# Nanobody variants against a bacterial nucleotidyltransferase domain-containing protein

The target is a nucleotidyltransferase domain-containing protein from bacteria.

Target sequence: MTDGLTPEKRKAIVDTLTANPKVERIVLFGSRAIGTFRTTSDIDIALFGENLTLSDQAALAEAIAELPIAQRVDLLVYHSIENATLREEINQHGVEWFARDKLISG

Starting nanobody, numbered sequentially along the chain: EVQLVESGGGLVQPGGSLTLSCAASGFPVSERLMAWYRQAPGKKRELVAFIQPQGVASYMDSVKGRFTISRDNAKNSVYLQMNSLRAEDTAVYYCAALRKGKPGKSWGQGTLVTVSS

Predicted structure:
């Protein structure tokens, strides 16, 4: 999958975000998800988790900002998106970077 | 000494607009995640919006599309443009600098916004 990011950058972002257990899924969207990106393009990330608050988002954004990543990382919380067109874009063209396992049997 | 001074509040009709200002001293706003909180009577203080050092802004659901947080590094100030105001936006508004997603322990006096017909 080509999104213009090294595996090390992707892992650093995912590890940082998943340290918060409220993060259930991480989905890349925007130009990097559809392959129209430039080297300097933002990294647009949608976070899924019913219990994520704006305060959680602020803490996660601060943690991401400490990473040695030159590109701007835009974090959105999916359930907070009111724009239906944007939600559809994420659902149709987003690239899942992470999904937390859910127990089905046991 | 870190100080944050809020201003620009007032009485406004539903659908109206206000611009809040936050003058900071003791640290550069360009280096911190800056935020606006609000507290309505009898309610807990809640985070309304924040802006990252690189300029990326985030908002609570109920204010998206209506409020805009911005920063002027030369004036060491943060702003909240509030449009399409509603009665439920009535609150005292506070500016804060965040660390690890949490405000500092010292709050300014805040600035009162009253939305009433």
């Amino acid at each position: 999958m080509t999104d213009g990011l090294t595996p090390e950058k992707r892992k650093a972002i995912v590890d940082t975000l998943t340290a918060n257990p409220k993060v259930e899924r991480i989905v890349l969207f925007g130009s990097r998800a559809i392959g129209t990106f430039r080297t300097t393009s933002d990294i647009d990330i949608a976070l899924f988790g019913e219990n994520l608050t704006l305060s959680d988002q602020a803490a996660l954004a601060e943690a991401i900002a400490e990473l040695p990543i030159a590109q701007r990382v835009d974090l959105l919380v999916y359930h907070s998106i009111e724009n239906a067109t944007l939600r559809e874009e994420i659902n149709q063209h987003g690239v899942e970077w992470f999904a937390r396992d859910k127990l089905i049997s046991g | 000494e870190v100080q944050l001074v809020e201003s620009g509040g007032g009485l406004v009709q539903p659908g109206g607009s206000l611009t809040l200002s936050c003058a900071a001293s003791g640290f550069p706003v360009s280096e911190r995640l800056m935020a606006w909180y609000r507290q309505a009577p009898g309610k807990k203080r809640e985070l309304v919006a924040f802006i990252q050092p690189q300029g990326v802004a985030s908002y609570m659901d109920s204010v998206k599309g209506r409020f805009t947080i911005s920063r002027d590094n030369a004036k060491n100030s943060v702003y909240l443009q509030m449009n399409s105001l509603r009665a439920e936006d009535t609150a005292v508004y506070y500016c804060a600098a965040l660390r690890k997603g949490k405000p500092g322990k010292s709050w300014g006096q805040g600035t009162l916004v009253t939305v009433s017909s």

All structures and binding effects are computational predictions, and none comes from an experiment.

## 1. S58->A

The CDR2 mutation S58->A is computed to be unfavorable relative to the starting nanobody, which remains the working design. Binder S58 hydrogen-bonds to Q57 on a target helix, whereas the alanine design cannot be placed reliably on the target. Loss of the serine hydroxyl is a plausible cause.

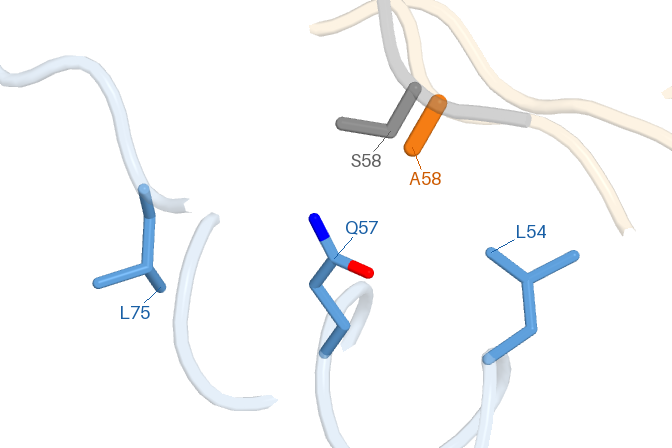
S58->A is shown with the old side chain in gray, the new one in orange, and target L54, Q57 and L75 in blue. Each close-up shows one of several predicted models, with close polar atoms joined by dashes; the text counts only contacts that most of the models share.

## 2. L98->I

In CDR3, L98->I is computed to be neutral and is not retained. Leucine grazes target A58 and E62, while isoleucine, in a shifted pose, grazes A61 and A65. The binder gains contacts with target A65, Q71 and R72 but loses those made by its own Q54, V56 and S58, and these changes may offset one another.

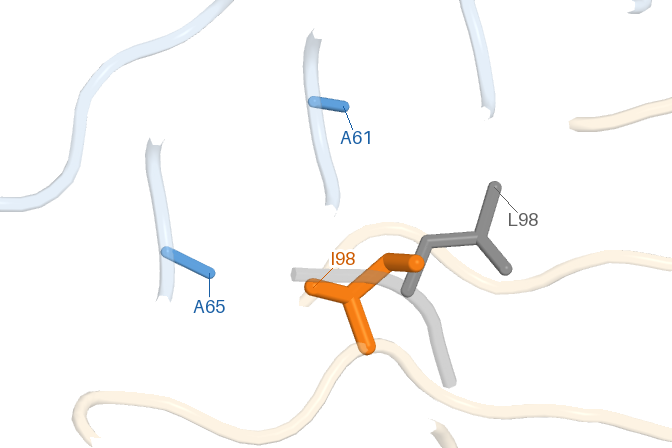
L98->I is shown near target A61 and A65, with the old binder superimposed on the new pose.

## 3. F50->Y

The computed effect of F50->Y is unfavorable, so phenylalanine stays. This CDR2 ring rests against target helix residues L54, Q57 and A58. Tyrosine yields no dependable model of the complex, but its hydroxyl may be hard to accommodate on this largely nonpolar patch.

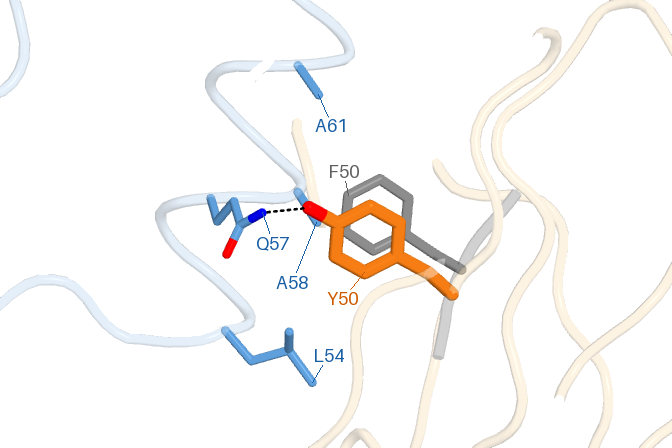
F50->Y is shown with target L54, Q57, A58 and A61.

## 4. Q54->R

Q54->R, in CDR2, is computed to be neutral and is set aside. Glutamine lies against target R72. Arginine keeps that packing, hydrogen-bonds to the backbone of target I69 and Q71, and bonds to R72 through its own backbone. The cost of bringing like charges together may cancel these additions.

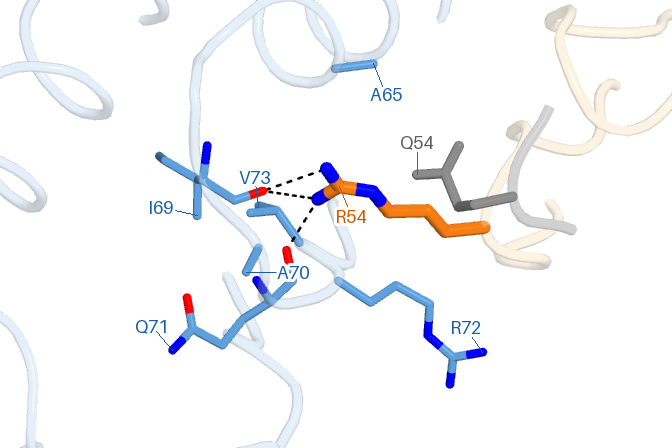
Q54->R is shown with target residues including I69, Q71 and R72.

## 5. K100->T

The CDR3 mutation K100->T makes no appreciable computed difference and is not kept. Both residues hydrogen-bond to target E62 through their backbone, which probably explains why the side chain matters little. Binder Q54 also gains a hydrogen bond to target D74, without evident benefit.

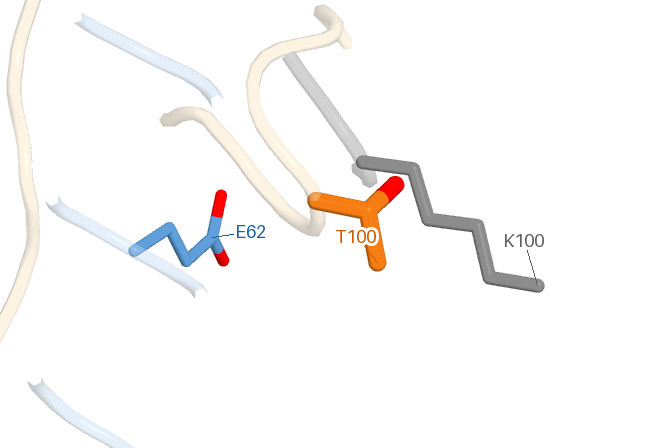
K100->T is shown beside target E62.

## 6. R99->K

R99->K is also computed to be neutral, leaving the working design unchanged. The CDR3 arginine only brushes target E62, whereas lysine forms a backbone hydrogen bond to it. The bond between binder Q54 and target D74 appears again, now with packing, and again brings no net gain.

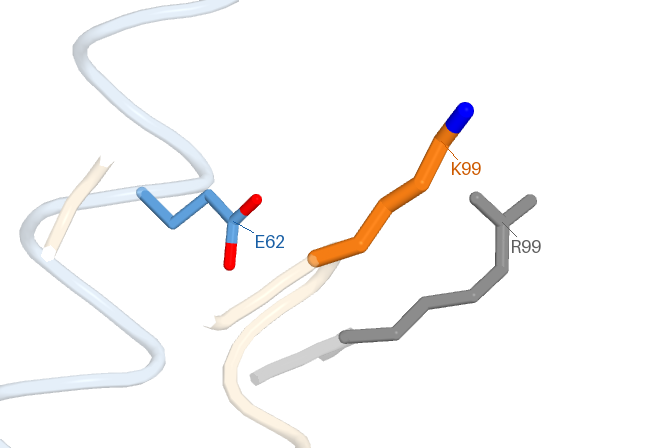
R99->K is shown beside target E62.

## 7. Q54->S

Q54->S is computed to be favorable and enters the working design. Where glutamine lies against target loop residue R72, serine hydrogen-bonds to strand residue D74, and the backbone of binder P53 gains a hydrogen bond to R72. A bond to D74 brings no advantage in designs 5 and 6, so the benefit may come from a short side chain that makes this bond while letting the neighboring backbone engage R72.

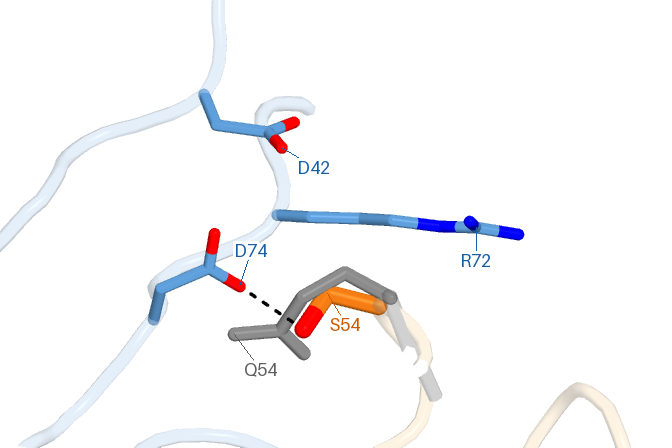
Q54->S is shown with target D42, R72 and D74, with the old binder superimposed on the new pose.

## 8. V56->R

On the S54 background, V56->R is computed to be favorable and is carried forward. The CDR2 valine contacts target L76. Arginine preserves that contact, packs against target D74 and forms a salt bridge with it, while binder Q52 gains a hydrogen bond to D74 and binder S54 packs against it. A long aliphatic stem with a positive tip appears well suited to a strand presenting both leucine and aspartate.

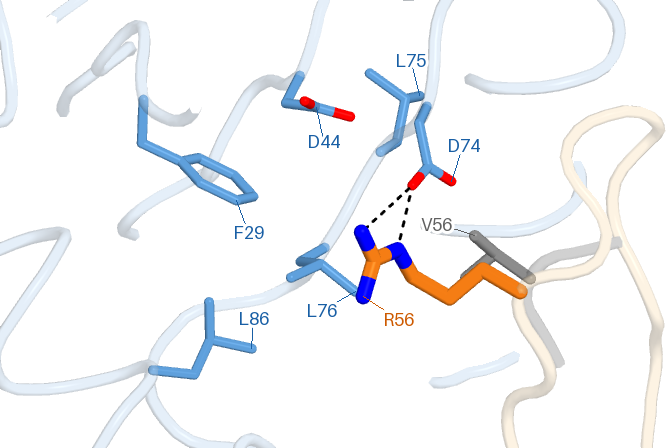
V56->R is shown with target residues including F29, D74 and L76.

## 9. P53->L

The computed effect of P53->L in CDR2 is neutral, and proline stays. Leucine keeps the backbone hydrogen bond to target R72 and adds packing against that residue. Binder L33 gains contact with target A61, while binder Q52 loses its bond to target D74. The preserved backbone interaction may matter more here than the side chain.

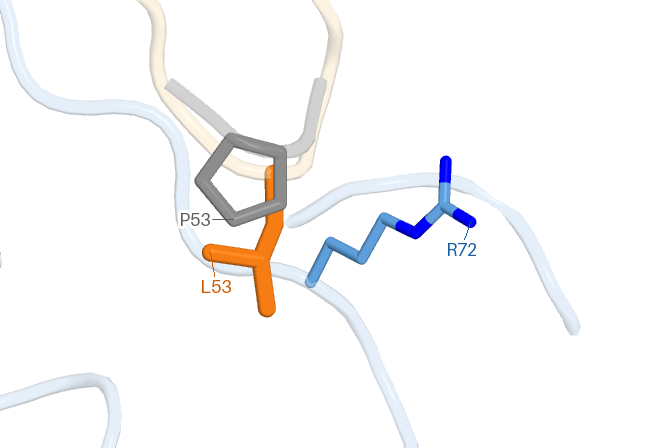
P53->L is shown beside target R72.

## 10. Q52->N

Q52->N is computed to be strongly unfavorable and is rejected. The CDR2 glutamine hydrogen-bonds to target D74 and to the backbone of L75, whereas the asparagine design has no reliable placement. Asparagine carries the same amide on a chain one methylene shorter, which suggests that reach to the target strand is critical.

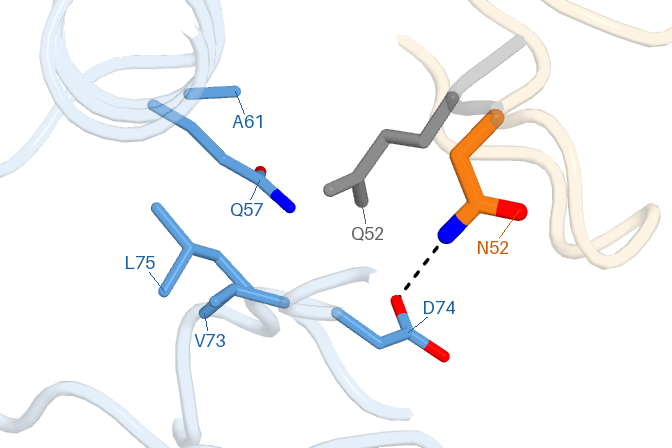
Q52->N is shown with target Q57, A61, V73, D74 and L75.

## 11. S58->L

S58->L has a strongly unfavorable computed effect, so serine is retained. Leucine cannot replace the hydrogen bond to target Q57, and no trustworthy arrangement of the complex emerges. The milder penalty for alanine, though on an earlier background, suggests that added bulk compounds the loss of the hydroxyl.

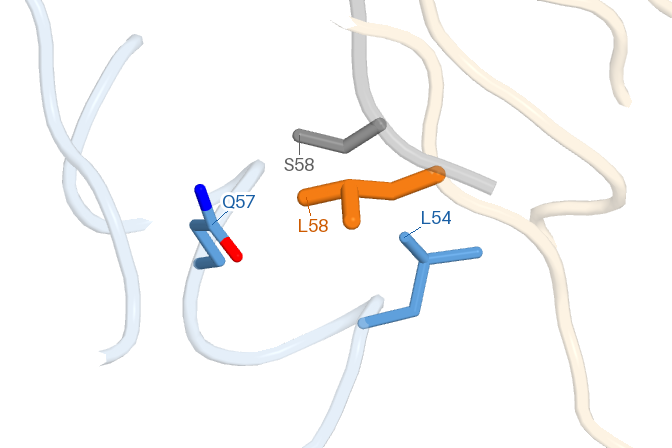
S58->L is shown with target L54 and Q57.

## 12. F50->E

F50->E is computed to be strongly unfavorable and is discarded. The ring that covers target L54, Q57 and A58 is removed, and the binder's position becomes uncertain. A carboxylate probably offers little packing here and is costly to withdraw from water beside an uncharged patch.

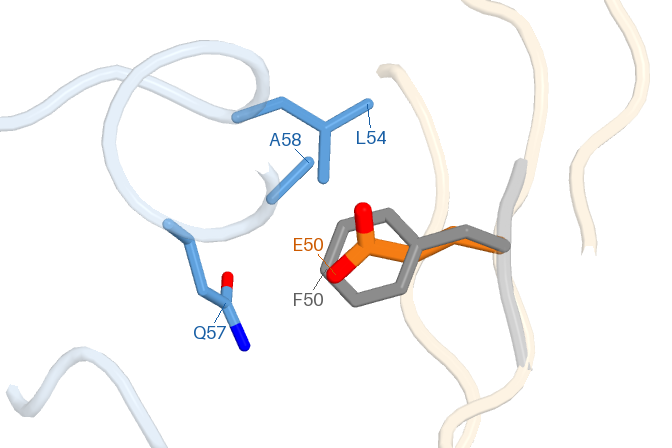
F50->E is shown with target L54, Q57 and A58, with the variant superimposed on the earlier design's pose.

## 13. R56->Q

Computation finds R56->Q unfavorable, and arginine stays. Glutamine still lies against target L76 but loses both the packing and the salt bridge with D74. Like valine in design 8, it supplies only the L76 contact, supporting the inference that arginine's advantage comes from engaging the aspartate.

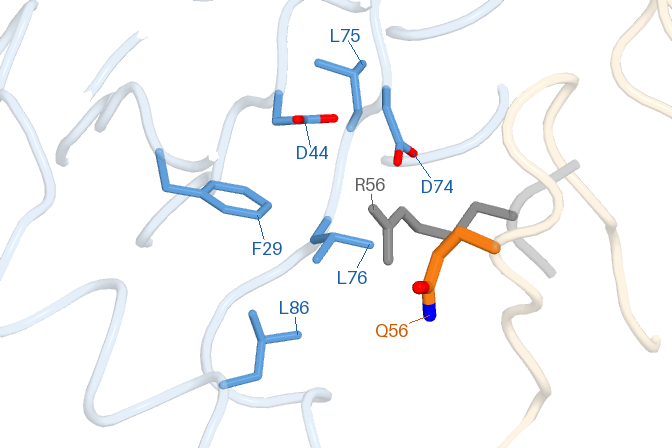
R56->Q is shown with target residues including F29, D74 and L76.

## 14. G104->H

G104->H is computed to be neutral and is not adopted. Neither residue at this CDR3 position makes a persistent target contact, which likely accounts for the tolerance. Elsewhere, binder L33 gains packing against target A61, and binder Q52 loses its bond to target D74.

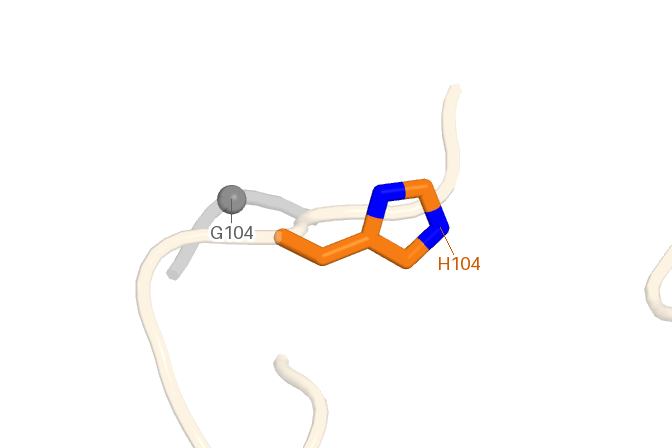
G104->H is shown with no target residue near enough to draw.

## 15. S54->Y

The computed effect of S54->Y is strongly unfavorable, so serine remains. Tyrosine gives up the hydrogen bond and packing with target D74, instead lying against R72 and bonding to it through the backbone. Binder Q52 and P53 lose their bonds to target D74 and R72, respectively, and binder L98 loses its packing against target E62. New helix contacts from binder L33 and Q52 do not compensate. Since arginine is tolerated in design 4, the rigid ring is a likelier cause than length alone.

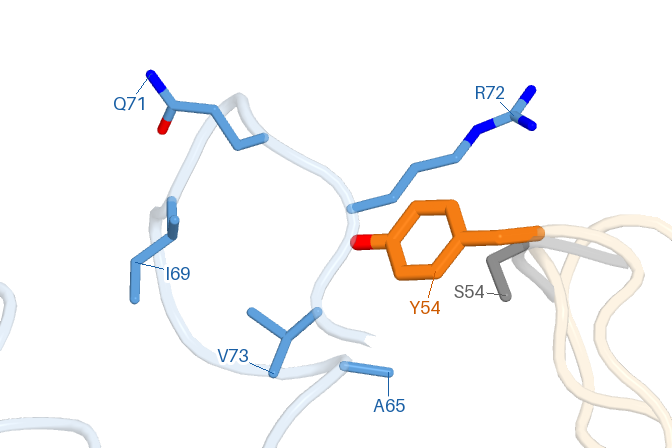
S54->Y is shown near target I69, Q71, R72 and V73, with the old binder superimposed on the new pose.

## 16. K100->T

Repeated on the background carrying S54 and R56, K100->T is again computed to be neutral and is left out. Lysine now has only marginal contact with target E66, and threonine has no consistent partner, while binder R99 gains packing against E66. The side chain at position 100 appears to contribute little.

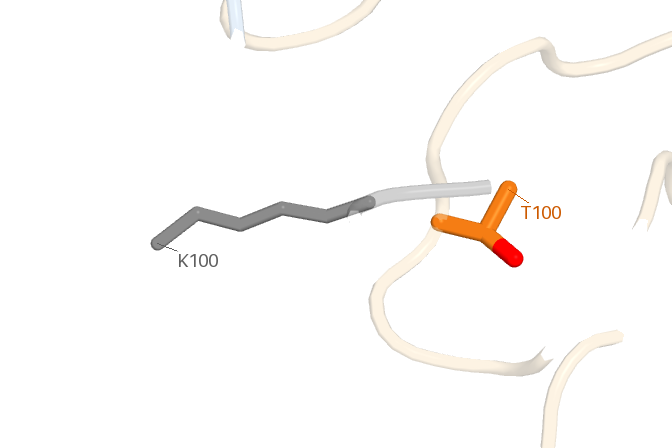
K100->T is shown with the old binder superimposed on the new pose and no target residue near enough to draw.

## 17. L98->K

L98->K is computed to be strongly favorable and joins the working design. Both side chains pack against target E62. Binder L33 gains contact with E62 as well, and binder Q52 loses its bond to target D74. These changes do not explain so large an effect. Attraction to the acidic helix face bearing E62 and E66 is plausible, and fits the neutral result for isoleucine, although K98 forms no salt bridge in this model.

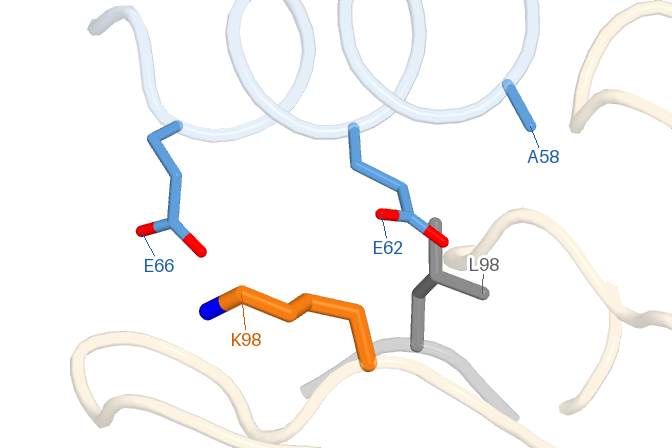
L98->K is shown with target A58, E62 and E66.

## 18. F50->Q

F50->Q is computed to be strongly unfavorable and is not kept. Glutamine retains contact with target A58 but loses L54 and Q57, and binder L33 loses A58 while gaining A61. Neither new packing of binder P53 against target R72 nor a salt bridge from binder K98 to target E66 makes up the deficit. The broad nonpolar face of phenylalanine seems to be what this helix patch requires.

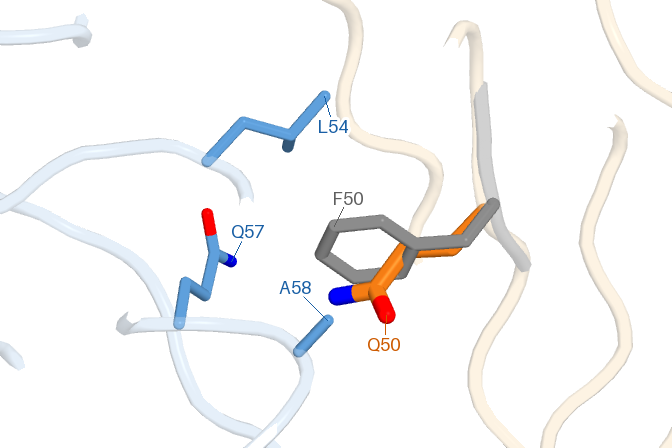
F50->Q is shown with target L54, Q57 and A58.

## Final design and target preferences

The highest-ranked design is design 17, which carries Q54->S, V56->R and L98->K. It is computed to be far more favorable than the starting nanobody, and its interface is predicted with confidence.

Final sequence: EVQLVESGGGLVQPGGSLTLSCAASGFPVSERLMAWYRQAPGKKRELVAFIQPSGRASYMDSVKGRFTISRDNAKNSVYLQMNSLRAEDTAVYYCAAKRKGKPGKSWGQGTLVTVSS

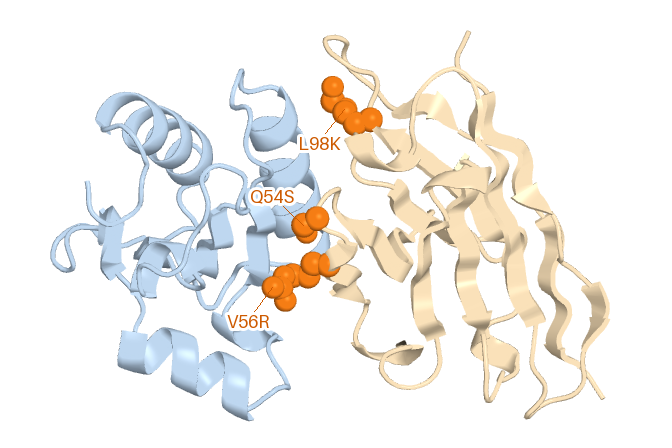
The whole final complex is shown with the target in pale blue, the binder in pale orange, and the side chains that differ from the start as orange spheres.

On the target's helical surface, the predictions favor phenylalanine at binder position 50, covering L54, Q57 and A58, and a small hydroxyl side chain at binder position 58, bonding to Q57. Binder L47 and L33 add packing nearby. Toward the acidic end of this surface, they favor lysine at binder position 98, against target E62. Binder K105 also forms a salt bridge with E62, and the backbone of binder G101 bonds to target E66, although no mutation tests either position.

Along the target strand, the predictions favor glutamine at binder position 52, long enough to reach the L75 backbone, serine at 54, bonding to D74, and arginine at 56, pairing with D74 while lying against L76. The bond from binder Q52 to target D74 appears dispensable, and the substitutions tried at binder positions 53, 99, 100 and 104 make little difference.

The predictions argue against polar or charged replacements for binder F50, even tyrosine, and against a shortened amide at 52, a bulky ring at 54, loss of the positive charge at 56, and nonpolar side chains at 58.